# An antibody Fv against a GIY-YIG domain protein from Hyphomonadaceae

Target sequence: MRDAGPAIWIYMLRCSNGAYYTGTYRGADVTVRVYEHNTRKFADSYTGRYLPVELAWCAASESIIDAVAFERQIKGWSRAKKDALIRGDYDALPALSRNRQQRNTSS

Starting heavy and light chains: VH: QVQLQESGPGLVKPSETLSLTCTVSGYSITRFFDWNWIRQPFGKGLEWMGYISSRGGTYFNPSLKNRVTISRDTSKNQFSLKLSSVTAADTAVYYCARTDSMFALGYWGQGTTVTVSS VL: DIQMTQSPSSLSASVGDRVTITCRASQDISKFLNWYQQKPGKAPKLLIYYASRLQSGVPSRFSGSGSGTDYTFTISSLQPEDIATYFCQQGYTYPSTFGGGTKLEIK

A model of the two together, with the target as the first chain:
């Protein structure tokens, strides 16, 4: 997303051990963040122990507050839910379905 | 199930404004994903026209020279397209679609044909 | 704007044939390349996203590959119901742009 899209990304990486890492990124191009992980800019993070990483999923938001909230939800999801997100199987995802909470939908 | 459905007049006179509405069920347009308009002139390829985000921000294809407006009615879970100053070149099938994973367009409406003719 | 050059513009093949369609982007799009099937009178249907990932519910005979500027879509064994026009789309930068399409017919 460059030049006109939202500047805030939510992303998920697949690490070399198969684990998922979730983060947010402010910038024009989320692939810059993937490069930063792979060149050990974040050597002390979980990803630094299990390189290389690859982009598993991403989305963009206009709101840092919304992006952080959604990233926290994804981080707490089971492996099966994260796999469903990556596949685009949103019917399997309670935060993106209509009926689990006090509201019509939850993220 | 997320479902999208376009509605609006099928015939528009030259120089007037084309106006279409997409009704979304099964997902709130204010939650997370972006909501797009795409068109396909007869015998031609697909052209992305613009989006409205979950927070109401918009971006439009510069090729449409500021003739496009996209808006929403969150109480009806609808978003709408206006295309001003239409000509015969704007005759097309118009689709609404949701931006999904990796900026793919995962959910599409059935499409609605708009003919620009006197 | 990123130009998407899709080839061939049409092709004819027999049931059971392997079919290959290519898209070339005018610049590196970092695998943000999606493939759609459009049957006459119908909306496009997403088949492949992020160059190689199969959308939920899509038969495994469909596949995609590529990186950088060059991307390939393959049907491993053509079926009668695969008669359609196929489009690529880059989701890397706005405005999002589509290839010109490939009309696929059965001999």

The site on this GIY-YIG domain-containing protein centers on strand residues W9, I10 and L55 to S61. Around them lie helical D66, F70 and L85 to R87, the loop holding Y90, and the N-terminus. Numbering is sequential along each chain, with no antibody scheme applied, and binder residues are marked heavy or light. Every structure and binding verdict here is computed, not measured.

## Heavy CDR-H1 and CDR-H2

The first variant combines heavy F32Y, G56A, Y59D and S101V, and ranks far worse than the start. The model can no longer place the Fv reliably. Originally, heavy F32 lies against target I10, W57, A59 and F70, while heavy S101 hydrogen bonds to target W57 and Y90. Heavy G56 and Y59 sit by target E62 and A4. Extra bulk at 32 or 101 might crowd the interface, but no single change can be blamed.

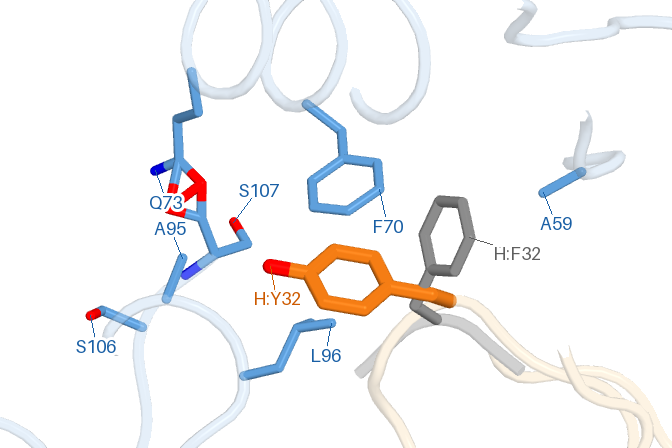
Heavy F32Y, laid onto the earlier pose near target A59, F70 and L96, with the old side chain gray, the new one orange and target residues blue. The close-ups each come from a single predicted structure, whose polar contacts are dashed; the description keeps to bonds found in a majority of the models.

Heavy F32S alone is computed to be strongly unfavorable, again without a dependable pose. Serine is probably too short to cover the nonpolar patch that the phenyl ring occupies, so the starting design stays.

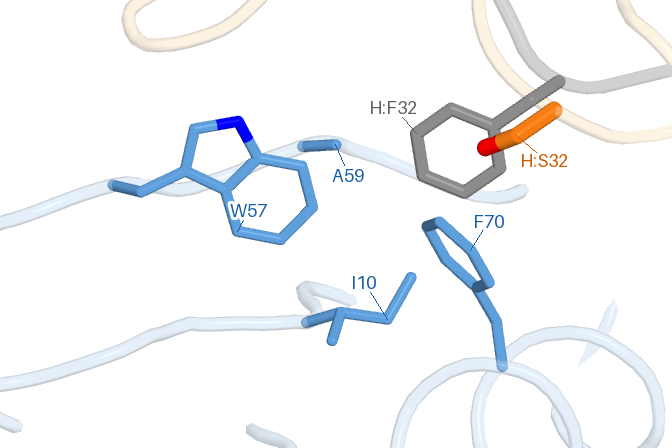
Heavy F32S beside target I10, W57, A59 and F70.

With heavy Y59N, the design ranks better, and the change is kept. The CDR-H2 tyrosine rests on target A4, whereas asparagine only grazes target D3. A small polar group may suit the charged N-terminus, though this faint contact hardly explains the gain.

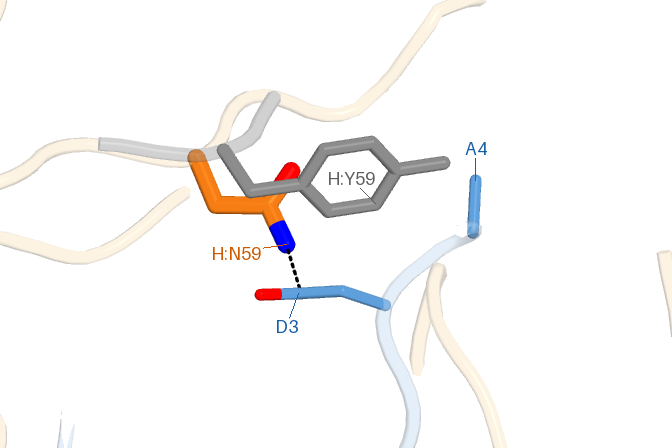
Heavy Y59N near target D3 and A4.

Heavy R31N is computed to be favorable and is also carried forward. The CDR-H1 arginine packs against target A95 and hydrogen bonds to its backbone, while asparagine merely brushes A95 and L96. The contacts do not account for the improvement, but that bond appears dispensable.

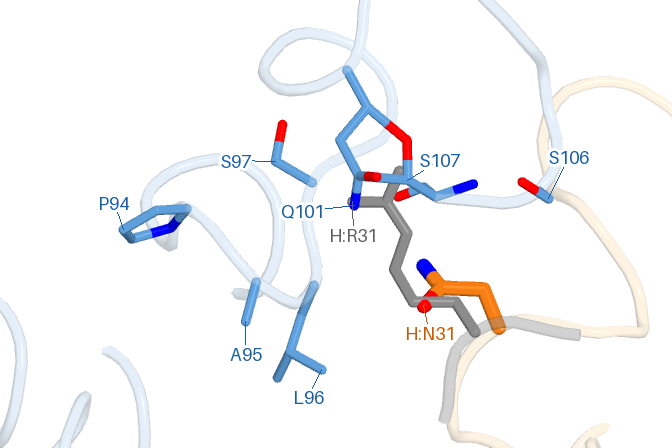
Heavy R31N near target A95, L96 and S97.

## CDR-H3 and the Y90 loop

Heavy D100N ranks far worse than the best design so far. The aspartate sits against target Y90, and with asparagine no trustworthy pose emerges. The two are nearly the same shape, so the charge or hydrogen-bonding pattern may matter, perhaps by holding CDR-H3 in position.

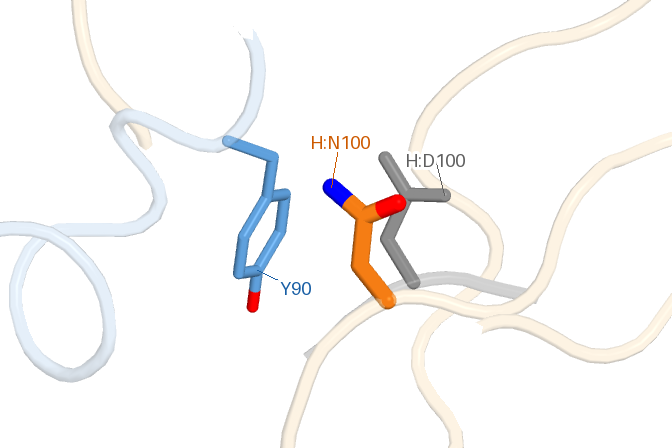
Heavy D100N beside target Y90.

Heavy G26D, N59H and D100A with light Y94F are computed to be very unfavorable together. Heavy A100 still meets target Y90, but the pose moves. Heavy N59's hydrogen bond to target D3 disappears, as does light Y94's packing on target R2, and heavy D26 finds no steady partner. Removing the aspartate at 100 is a suspect, although this variant cannot isolate it.

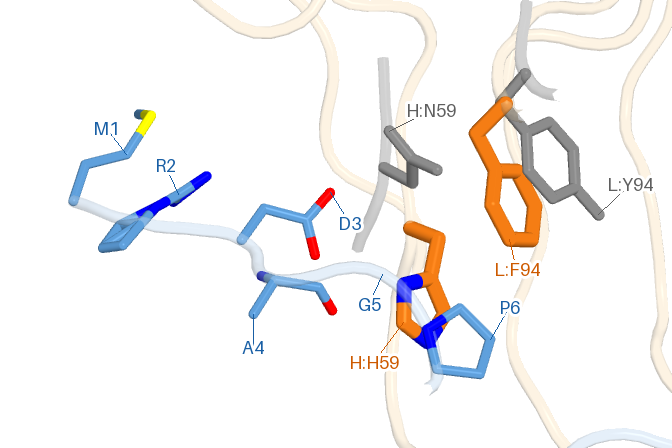
Light Y94F and heavy N59H along target M1 to P6.

Heavy S101G ranks better and joins the best design so far. Glycine gives up serine's hydrogen bond to target W57 but keeps the backbone bond to target Y90. As the pose shifts, heavy M102 forms a backbone-to-backbone hydrogen bond with target C58, and heavy Y107 bonds to target D91. Removing the side chain plausibly lets CDR-H3 settle against the strand.

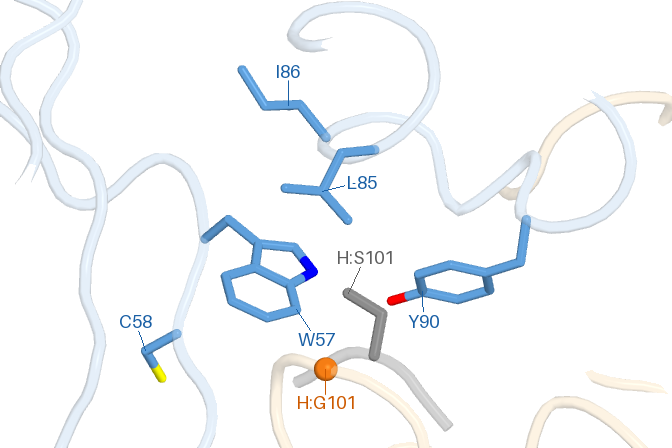
Heavy S101G among target W57, C58, I86 and Y90.

## CDR-L3 and the target's N-terminus

Combining heavy G26Y, F32Q and S53R with light Y94I leaves the ranking about level, so none is kept. Light I94 gains packing along target M1 to D3 and a backbone bond to R2, while heavy Y26 skims target S97 to N99. Heavy R53 replaces a hydrogen bond to target E62 with packing. Heavy Q32 still reaches target F70 and bonds to the backbone of A60. In this company at least, position 32 accepts a polar residue longer than serine.

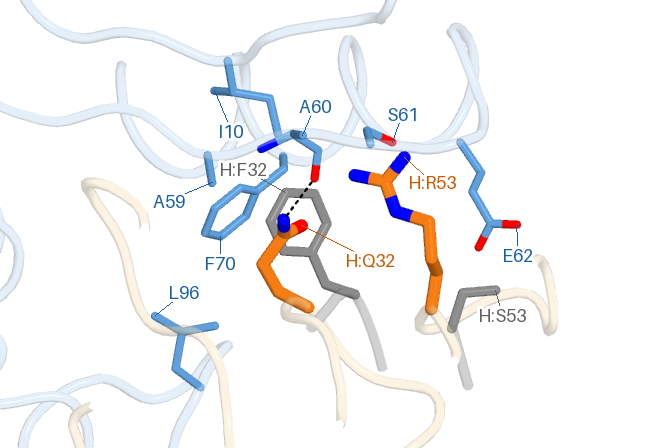
Heavy F32Q and S53R near target A60, E62, F70 and L96.

Light P95R is computed to be favorable and is retained. The CDR-L3 proline has no lasting target contact, but arginine forms a salt bridge with target D3. That charge pairing is a likely contributor, although heavy F32, F33 and R98 also gain contacts.

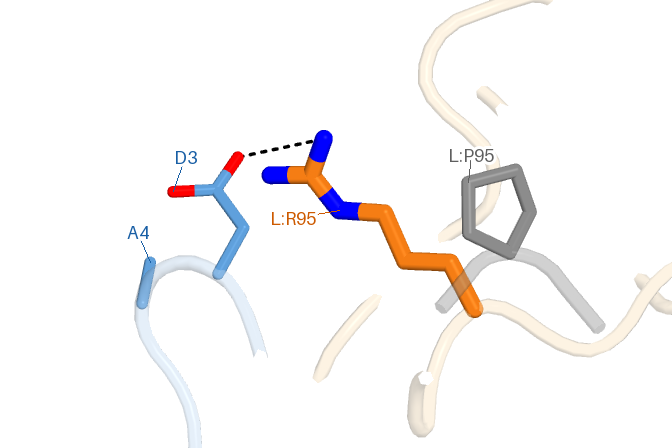
Light P95R beside target D3 and A4.

## Around L55, W57 and I86

Heavy A104R is computed to be neutral and is not adopted. Where the CDR-H3 alanine makes no steady contact, arginine hydrogen bonds to the backbone of target I86. Carbonyls at a helix end are natural partners for arginine, but lost hydrogen bonds from heavy R98 and Y107 may offset the benefit.

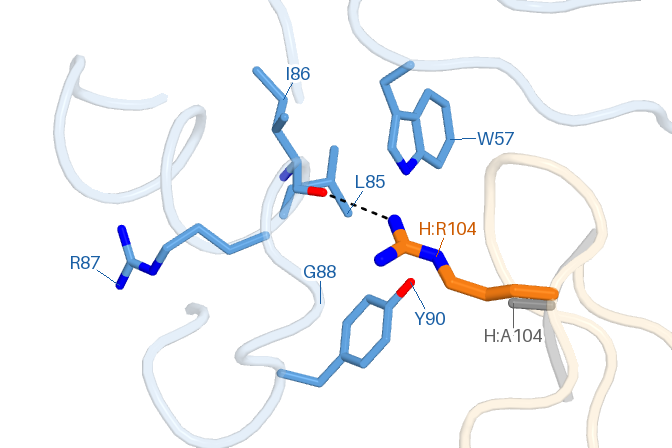
Heavy A104R near target L85, I86 and R87.

Light R53Y also ranks about the same, so arginine stays. In CDR-L2, the arginine bonds to the backbone of target L55 and A56. Tyrosine preserves the L55 bond and the packing on A56, suggesting that a hydrogen-bond donor with enough reach can serve without a positive charge.

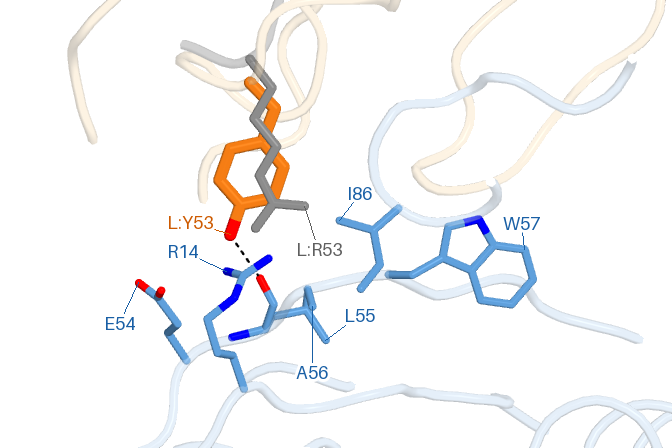
Light R53Y beside target L55, A56 and W57.

For heavy G101E, the ranking is far worse. Glutamate retains the backbone bond to target Y90 and adds both packing and a hydrogen bond to target W57, while heavy F33 loses its contact with that tryptophan. The likely cost is fitting a large, charged group into a tight, mostly nonpolar space, consistent with glycine outranking serine here.

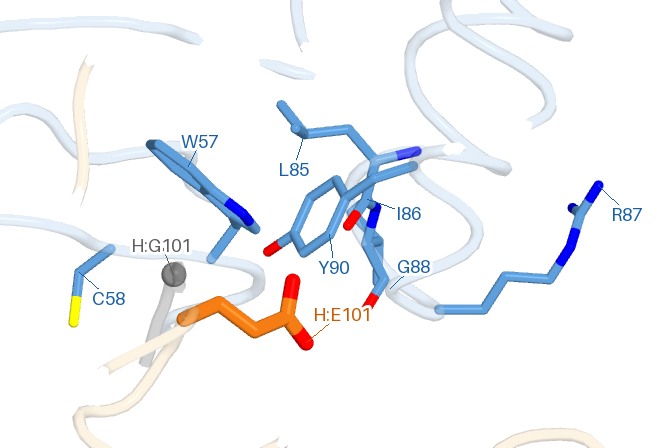
Heavy G101E among target W57, I86 and Y90.

## CDR-H1 and neighboring loops

Heavy Y27W makes essentially no difference to the ranking and is dropped. Tyrosine lies along target L96, S97 and R98, and tryptophan keeps only L96 and S97. Either ring seems adequate against this stretch.

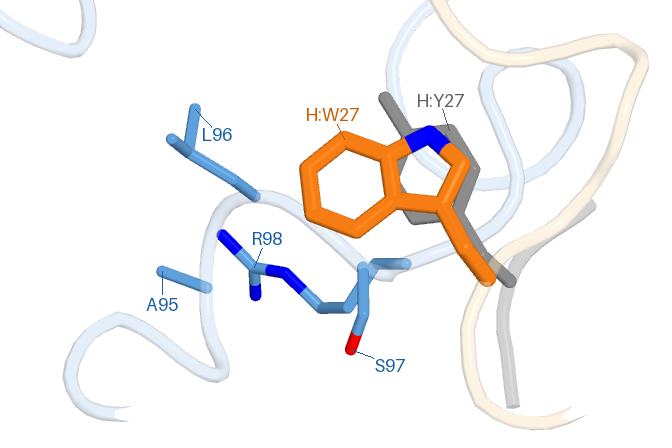
Heavy Y27W along target A95 to R98.

Heavy Y27Q together with light Y50D, R53H and G91L ranks far worse, and the predicted pose becomes unreliable. The set removes rings that rest on target L96 and L55, shortens the donor that reaches the L55 and A56 backbone, and adds bulk near target R2. Any of these could contribute.

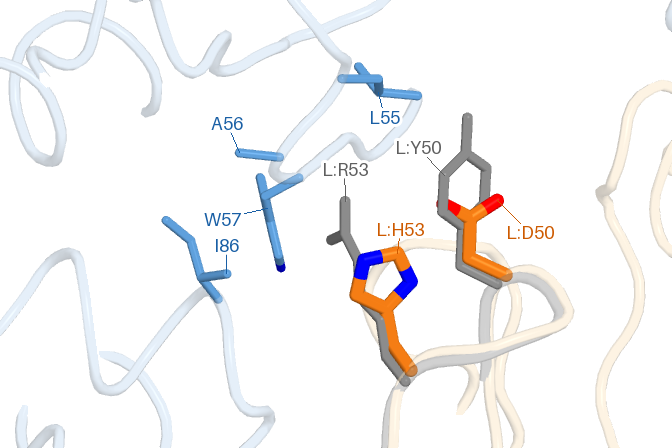
Light R53H and Y50D, laid onto the earlier pose near target L55, A56 and W57.

Heavy F33R is computed to be sharply unfavorable. Phenylalanine packs against target W57 and L96, but arginine only skims target F70. This hydrophobic surface presumably needs the ring's coverage and offers little to compensate a charge.

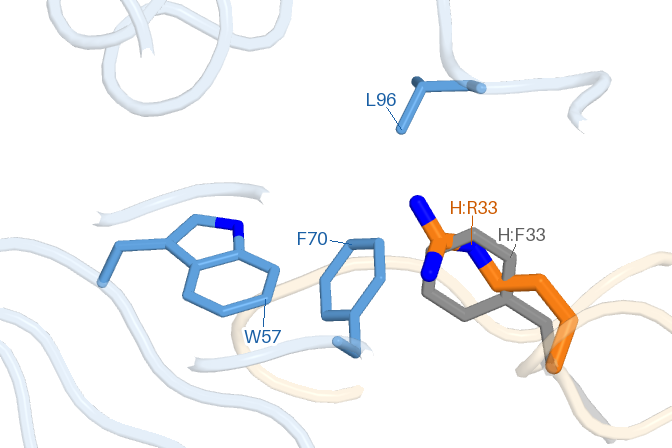
Heavy F33R near target W57, F70 and L96.

Heavy D34Q, R98V, M102F and A104R together rank better, and all four are carried forward. Heavy F102 keeps methionine's packing on target L55, W57 and C58 and its backbone bond to C58, and adds contact with A56. Heavy R104 bonds to the backbone of target L85 and I86. Heavy Q34 lightly meets target A60 and E62, while heavy V98 gives up the bond to target L96. The pose shifts, bringing heavy F33 onto target F70 and Y90. Since heavy A104R is neutral alone, the gain seems to need at least one of the other changes, but the credit cannot be divided further.

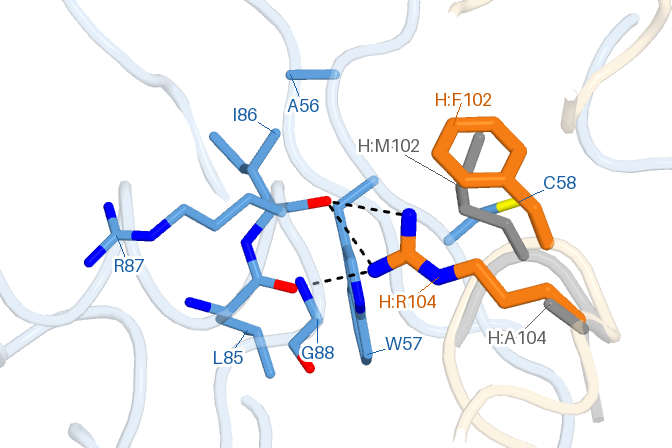
Heavy M102F and A104R near target A56, W57, C58, L85 and I86.

## The light-chain rim

Light S56D is computed to be neither favorable nor unfavorable, and serine stays. The CDR-L2 serine packs against target R87, whereas aspartate makes only glancing contact. No salt bridge appears, so a nearby opposite charge does not guarantee a gain.

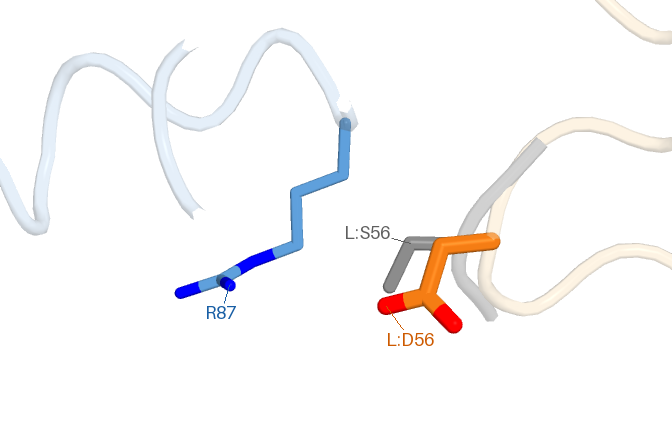
Light S56D beside target R87.

Light S30Y ranks level with the best design so far and is not kept. In CDR-L1, it exchanges a hydrogen bond to target D29 for packing on the same residue. This edge appears to tolerate either interaction.

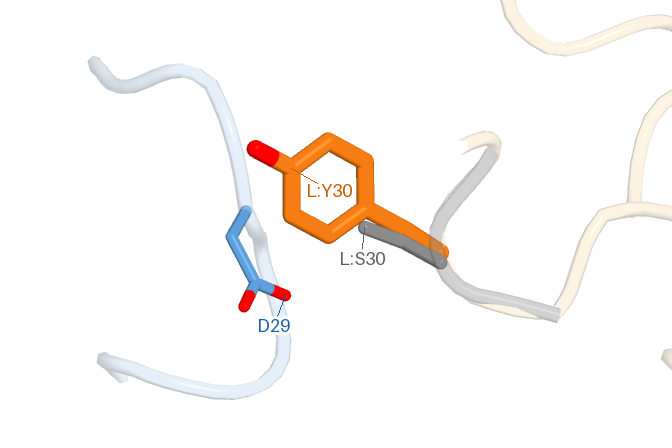
Light S30Y beside target D29, with the old binder laid onto the new pose.

## What this target wants

The overall best design carries heavy R31N, D34Q, Y59N, R98V, S101G, M102F and A104R, plus light P95R. It ranks far better than the start, with a confidently predicted interface.

Final sequences: VH: QVQLQESGPGLVKPSETLSLTCTVSGYSITNFFQWNWIRQPFGKGLEWMGYISSRGGTNFNPSLKNRVTISRDTSKNQFSLKLSSVTAADTAVYYCAVTDGFFRLGYWGQGTTVTVSS VL: DIQMTQSPSSLSASVGDRVTITCRASQDISKFLNWYQQKPGKAPKLLIYYASRLQSGVPSRFSGSGSGTDYTFTISSLQPEDIATYFCQQGYTYRSTFGGGTKLEIK

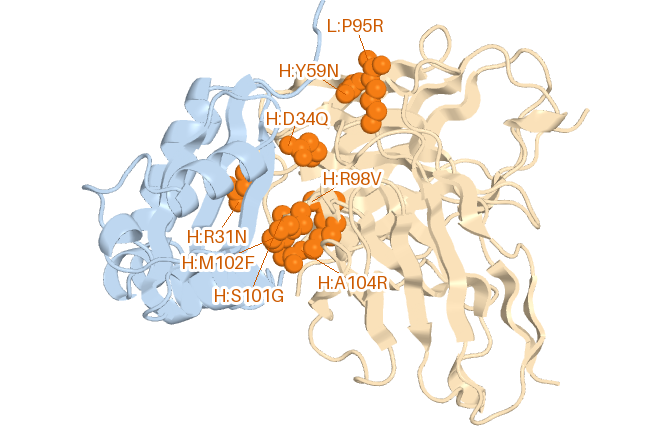
The final complex, with the target pale blue, the binder pale orange and side chains that differ from the start as orange spheres.

The predictions favor aromatic coverage of the target's central strands and nearby hydrophobic residues. Heavy F32 covers target I10, A59 and F70, and heavy F33 covers target W57, F70 and Y90. Heavy F102 lies along target L55 to C58 with a backbone bond to C58. Heavy F103 and light F32 meet target W9, although neither is varied here.

In CDR-H3, the predictions favor aspartate at heavy 100 against target Y90 and glycine at heavy 101. Around this core, polar groups find matching partners: heavy R55 at target D66, light R53 at the target L55 backbone, and heavy R104 at the target L85 and I86 backbone. Asparagine is preferred over the starting residues at heavy 31 and 59. Arginine at light 95 is favorable when introduced, though its salt bridge to target D3 is not among the final design's main contacts.

The changes to avoid, by these predictions, are serine at heavy 32, arginine at heavy 33, asparagine at heavy 100 and glutamate at heavy 101. Heavy 27 and light 30, 53 and 56 are more forgiving, but the single replacements tried there bring no computed gain.